# Nanobody side chains on a bacterial MarR family protein

The site on this bacterial MarR family protein poses a mixed chemical problem. Its helices set aromatic and aliphatic side chains among arginines and glutamates, so a binder must cover nonpolar surface without leaving nearby charges unpaired. All structures and binding effects described here are computed, not measured.

Target: MVCVAVAMRDTTGVRIARVYDAYQASDGYRVLVDRLWPRGVSRAAARIDDWAKNLAPSASLRRWFGHEPARFEAFRRFYIEELLSNPAAEEDRRRVLAHPMVTLLYAASTTKHNHAIVLREFLIRGGATAES

Starting nanobody: QVQLVESGGGLVQAGGSLRLSCAASGSIISRYSMGWYRQAPGKQRELVAAINNDGSIYYADSVKGRFTISRDNAKNTVYLQMNSLKPGDTAVYYCNLLKITDRRISAYWGQGTQVTVSS

Predicted structure:
């Protein structure tokens, strides 16, 4: 056995999948990150462990974004601003990151320009809010 | 050190207007996303308007058509022009600046300015 005194990493593996994709045992803690429960998804069949509604973008911001690729970079920053300002989002973040492997589940059909990509970035890089 | 100072709040009758200002020091605002947030007693803080470094602008549905965010890069100041104010707009208004690096995400906040809209 090798006990190596390396810098401790407080990291959780974070994956992304559509809520409609087949369950995989390797998904770990499965977290729905949409504000509304997706159509056609049974709670029992979906095997969703947590519904972290406060990690979803606001309805207003989601409508503004409209999944338009040209808006994605601005959406990314505005969504991160919402996440940093909301204590309930921090509570949800802490709960989600208490698990070694997490899969973020979303309903949108686009795989390239969706909020789950941004949320994964936030969860991995999310840090302290500096107050002035 | 980044510092943000809000001003321009006050008491106004419904239907009136106010212009909020957020003067920044210790950072160049044109490089970052700047936002206006508000928090009414007993409610969560909410993003009201934001302007990205590329000039993209977002407004919450509750203020679209009534509020205008803008910035003056020469004065390093961001503004919120608030027209057609309603009692429901009563809140403390906060300015923020968002920095994103490859290792962390940081937000800087002002102290807030009170806006009170009487009926």
């Amino acid at each position: 056995m090798v006990c190596v005194a390396v810098a401790m990493r407080d990291t959780t593996g974070v994956r992304i999948a559509r809520v409609y994709d087949a369950y995989q045992a390797s998904d770990g803690y499965r977290v729905l990150v949409d504000r509304l429960w997706p159509r056609g998804v049974s709670r029992a069949a979906a095997r969703i462990d947590d519904w972290a509604k406060n990690l979803a973008p606001s309805a207003s911001l989601r409508r503004w974004f409209g999944h338009e690729p040209a808006r994605f970079e601005a959406f990314r920053r505005f969504y991160i601003e919402e996440l940093l300002s909301n204590p309930a989002a921090e509570e949800d973040r802490r709960r989600v990151l208490a698990h070694p492997m997490v899969t973020l589940l979303y309903a949108a059909s686009t795989t390239k320009h969706n909020h789950a990509i941004v949320l994964r970035e936030f969860l991995i890089r999310g840090g302290a809010t500096a107050e002035s | 050190q980044v510092q943000l100072v809000e001003s321009g709040g006050g008491l106004v009758q419904a239907g009136g207007s106010l212009r909020l200002s957020c003067a920044a020091s210790g950072s160049i605002i044109s490089r970052y996303s700047m936002g206006w947030y508000r928090q009414a007693p007993g409610k969560q803080r909410e993003l009201v308007a934001a302007i990205n470094n590329d000039g993209s602008i977002y407004y919450a549905d509750s203020v679209k058509g009534r509020f205008t965010i803008s910035r003056d890069n020469a004065k390093n100041t961001v503004y919120l022009q608030m027209n057609s104010l309603k009692p429901g707009d009563t809140a403390v208004y906060y300015c923020n600046l968002l920095k994103i690096t490859d290792r962390r995400i940081s937000a800087y906040w002002g102290q807030g300015t009170q806006v009170t809209v009487s009926s």

Numbering is sequential along each chain, not by an antibody scheme. Every swap is in the binder, and each trial is compared with the incumbent, the leading design at that point.

## CDR2 and CDR3 on the helical face

Trial 1 combines Y58A and I100L, and predicted affinity falls sharply. Binder Tyr58, in CDR2, rests against target Ser60, Leu61, Trp64 and Phe78, while Ile100 in CDR3 only grazes the target. The variant has no reliable placement. Losing the ring is the likelier cause, though the swaps are not separated.

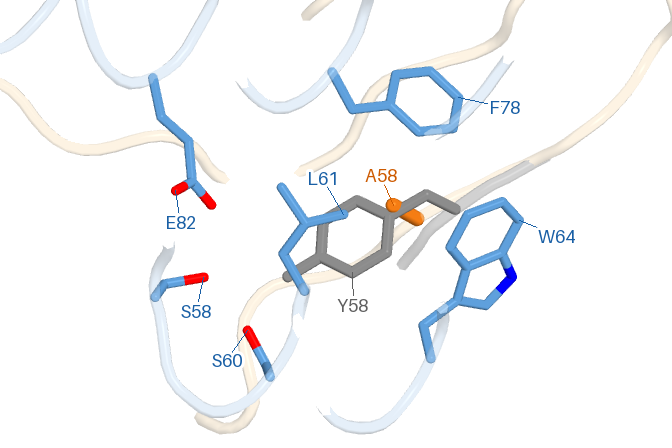
Y58A near target Ser60, Leu61, Trp64 and Phe78, with the old side chain gray, the new one orange and target residues blue. In every panel, a dashed line is a polar contact in that particular model; the text counts only contacts that most of the models share.

With I105K and S106T, trial 2 is predicted to bind far worse. In CDR3, Ile105 lies against target Ile80, Phe122 and Arg125, and Ser106 skims Ala128. No dependable complex emerges, plausibly because lysine brings positive charge to a largely nonpolar patch bordered by arginine.

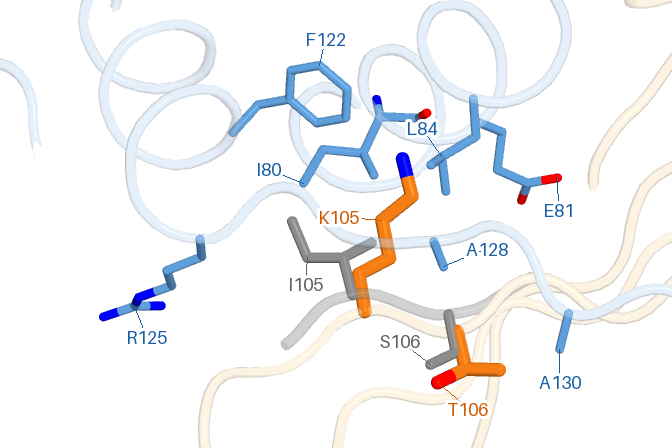
I105K and S106T, overlaid on the incumbent's pose, near target Ile80, Phe122, Arg125 and Ala128.

Trial 3 makes S33Y alone, and predicted affinity drops steeply. Ser33 of CDR1 touches target Arg77 and hydrogen-bonds to Glu81. Tyrosine leaves the binding mode unresolved, suggesting that its ring cannot fit where the small hydroxyl group sits.

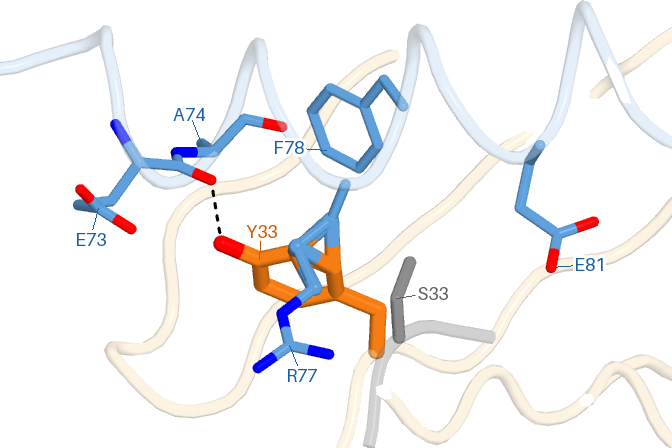
S33Y near target Arg77, Phe78 and Glu81.

Y58I and Y108V, in trial 4, lower predicted affinity. Ile58 retains target Leu61 and Phe78 but not Ser60 or Trp64, and binder Ile57 loses its backbone hydrogen bond to Trp64. In CDR3, Val108 gives up the tyrosine's contact with target Ala130. Both smaller side chains cover less surface, which small gains elsewhere apparently do not offset.

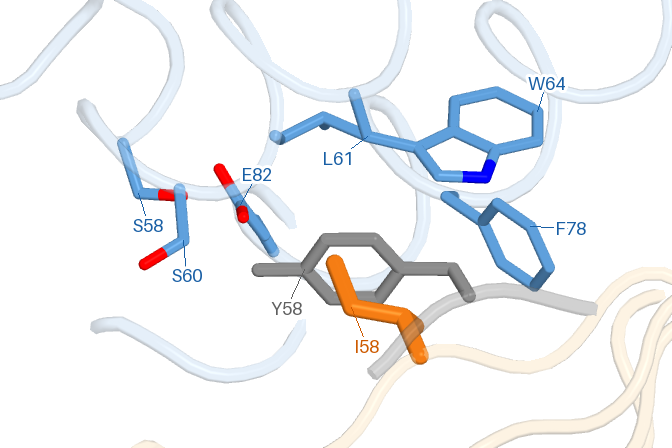
Y58I near target Ser60, Leu61, Trp64 and Phe78.

## CDR3 between the helices and the terminal strand

Trial 5 pairs N53A with L98M and is predicted to bind much worse. Asn53 in CDR2 merely brushes target Arg77, whereas Leu98 sits against Arg77, Ile80 and Glu81. The variant cannot be placed with confidence, and the original contacts do not explain why such modest swaps cost so much.

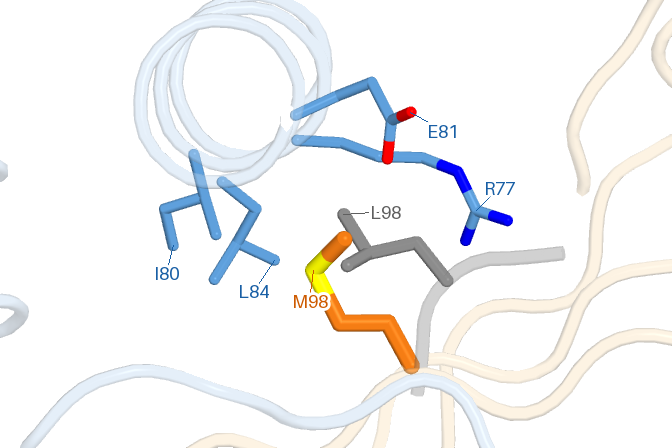
L98M near target Arg77, Ile80 and Glu81.

In trial 6, L98Y and I100F cause a large fall in predicted affinity. Both put rings where aliphatic side chains approach target Arg77 and Ile80. Crowding is a reasonable inference, but no trustworthy structure is available to show it.

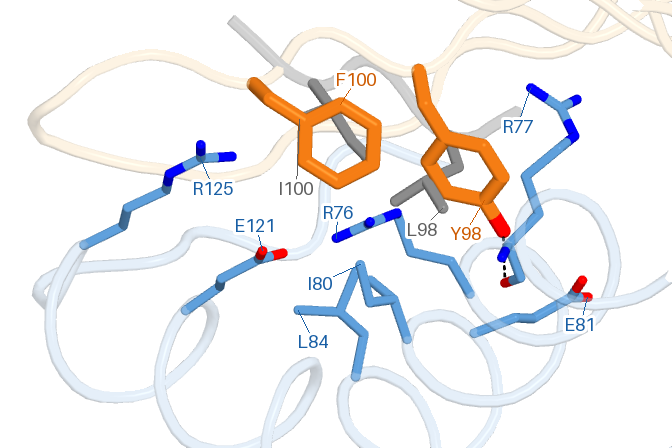
L98Y and I100F near target Arg76, Arg77, Ile80 and Glu81.

Trial 7 introduces I105F alone; predicted affinity rises, and the variant becomes the incumbent. Phe105 keeps the isoleucine's contacts with target Ile80, Phe122 and Arg125 and adds Glu121. Binder residues 105 and 107 also gain backbone hydrogen bonds with the backbone of target Ala128. The ring seems to fill the patch better and settle CDR3 against the strand.

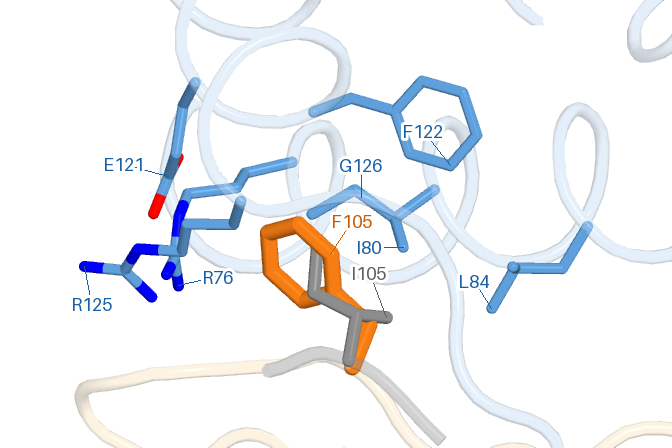
I105F near target Ile80, Glu121, Phe122 and Arg125.

I100D with A107I, trial 8, is predicted to bind better, and both swaps carry forward. Ile100 had come to rest against target Arg76 and Arg77, and aspartate forms salt bridges with them. Ile107 keeps the alanine's contacts with target Leu84 and Ala128, reaches Glu81 and Thr129, and adds backbone pairing with Ala130. Charge matching and fuller packing may each contribute.

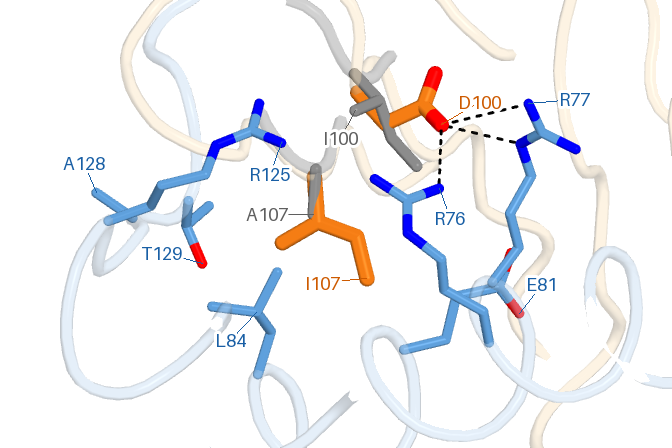
I100D and A107I near target Arg76, Arg77, Leu84 and Thr129.

## CDR2 and the target's arginines

For trial 9, N52D and S106Y leave predicted affinity essentially unchanged, so the incumbent stays. In CDR2, Asp52 turns the asparagine's hydrogen bond to target Arg77 into a salt bridge, and Tyr106 leans more fully on Ala128. Binder Asp100, however, trades Arg77 for Arg125 and nears the like-charged Glu121. The salt bridges appear to be redistributed for no net gain.

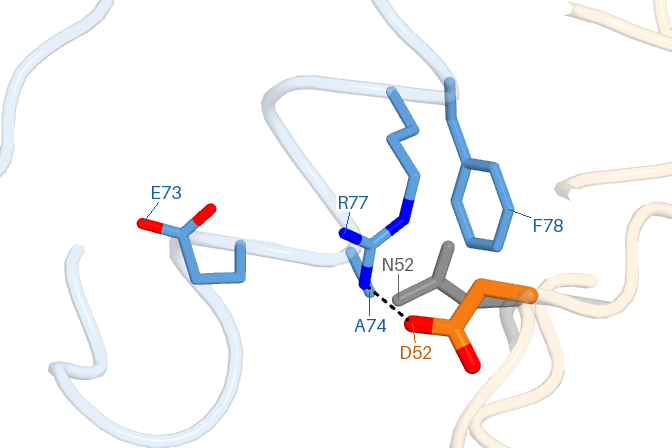
N52D near target Ala74, Arg77 and Phe78.

Trial 10, D54E with Y59F, is predicted to bind far worse. Both CDR2 positions are peripheral: Glu54 loses the aspartate's faint contact with target Ala74, and residue 59 still only grazes Ser60. Losses elsewhere include the hydrogen bond from binder Asn52 to target Arg77, but the contacts hardly account for so large a fall.

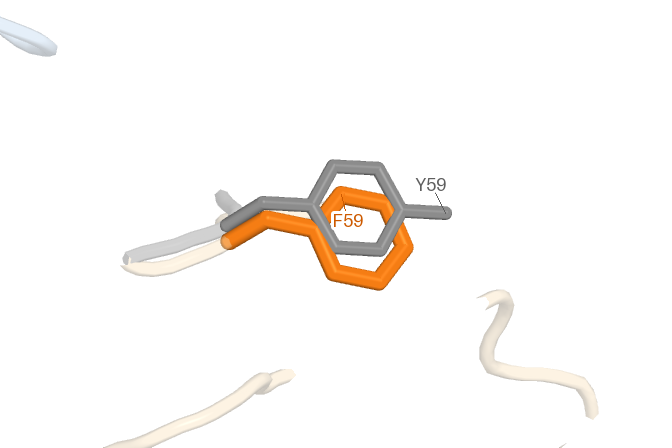
Y59F, with no target residue close enough to be drawn.

Predicted affinity rises with Y58F and L98G in trial 11, making this the new incumbent. Phe58 loses the tyrosine's hydrogen bond to target Ser60 but preserves its packing. Gly98 surrenders nearly all the leucine's contacts. Meanwhile, binder Asp61 hydrogen-bonds to Ser60, Asn96 hydrogen-bonds to Glu81, and Ser33 reaches Phe78. Removing bulk may let neighbors seat more closely, although neither swap can be credited alone.

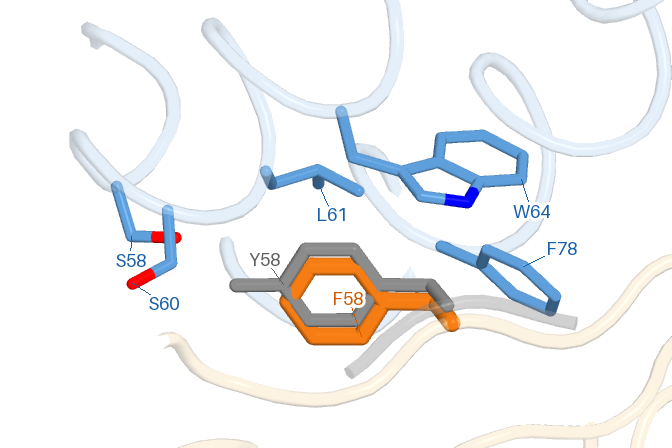
Y58F near target Ser60, Leu61, Trp64 and Phe78.

## The nonpolar patches and their charged rim

Trial 12 brings I57W and F105Q, and predicted affinity plunges. Binder Ile57 hydrogen-bonds to target Trp64 through its backbone, while Phe105 covers the patch around Ile80 and Phe122. The variant finds no credible pose. Glutamine probably suits that patch poorly, and the bulky tryptophan may also disturb CDR2.

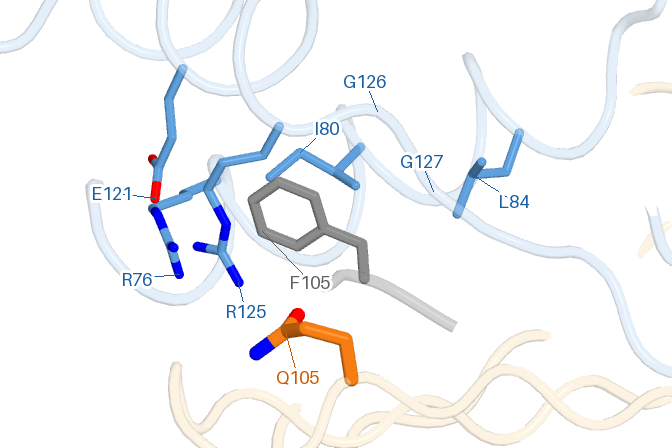
F105Q, overlaid on the incumbent's pose, near target Ile80, Glu121 and Arg125.

The D100G and S106N variant of trial 13 is predicted to bind worse. Asp100 now pairs with target Arg76 and Arg125, whereas glycine offers only a backbone hydrogen bond to Arg77. Asn106 gains a hydrogen bond to target Glu131, but binder Asn96 loses its bond to Glu81. The missing salt bridges likely outweigh the new contact.

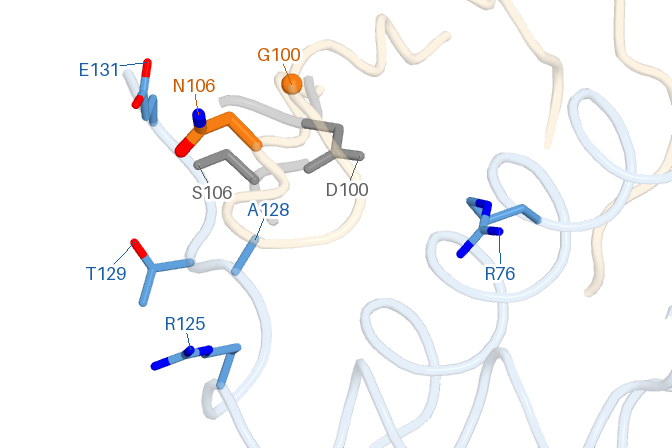
D100G and S106N near target Arg76, Arg125 and Glu131.

In trial 14, F58L and F105L reduce predicted affinity greatly. Leu58 no longer reaches target Ser60. Leu105 picks up target Leu84 but loses Glu121 and the backbone bond with Ala128. Binder Ser33 also loses touch with target Arg77 and Phe78. Nonpolar character alone seems insufficient at one or both positions.

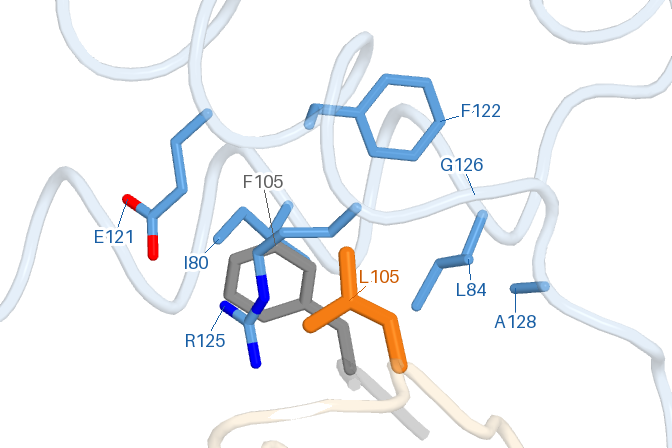
F105L near target Ile80, Leu84, Glu121, Phe122 and Ala128.

Trial 15, N52Y with D100V, is predicted to bind much worse and yields no convincing complex. Tyrosine may overfill the space where Asn52 meets target Ala74 and Phe78, and valine cannot replace the aspartate's salt bridges.

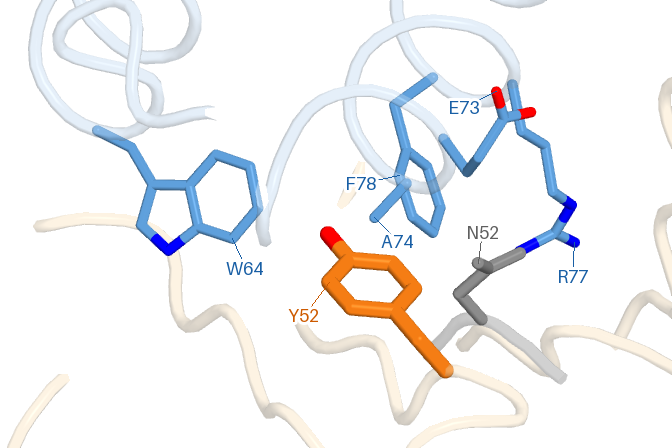
N52Y near target Ala74, Arg77 and Phe78.

## The whole interface

The best design is that of trial 11, carrying Y58F, L98G, I100D, F105 from the I105F swap, and A107I. It is predicted to bind far better than the start, with a confidently modelled interface.

Final nanobody: QVQLVESGGGLVQAGGSLRLSCAASGSIISRYSMGWYRQAPGKQRELVAAINNDGSIFYADSVKGRFTISRDNAKNTVYLQMNSLKPGDTAVYYCNLGKDTDRRFSIYWGQGTQVTVSS

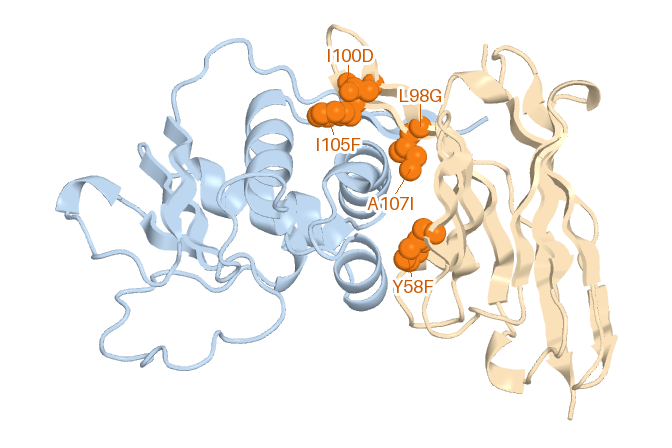
The final complex, with the target pale blue, the binder pale orange and side chains that differ from the start as orange spheres.

The predictions favor aromatic rings at binder positions 58 and 105: the former against target Leu61, Trp64 and Phe78, the latter against Ile80, Phe122 and Arg125. Only the gain from Phe105 is isolated by a single swap. Between them, they favor small, polar Ser33 at target Glu81 and an acidic residue 100 facing the arginines. Ile107 suits Leu84 and the strand, where CDR3 pairs with the target's backbone, and residue 98 can be as small as glycine. Framework residues Tyr37, Asp61 and Trp109 add hydrogen bonds.

They disfavor tyrosine at position 33 and, on evidence from paired swaps, bulk at 52 or 98, non-aromatic residues at 58, polar or charged residues at 105, and loss of the charge at 100.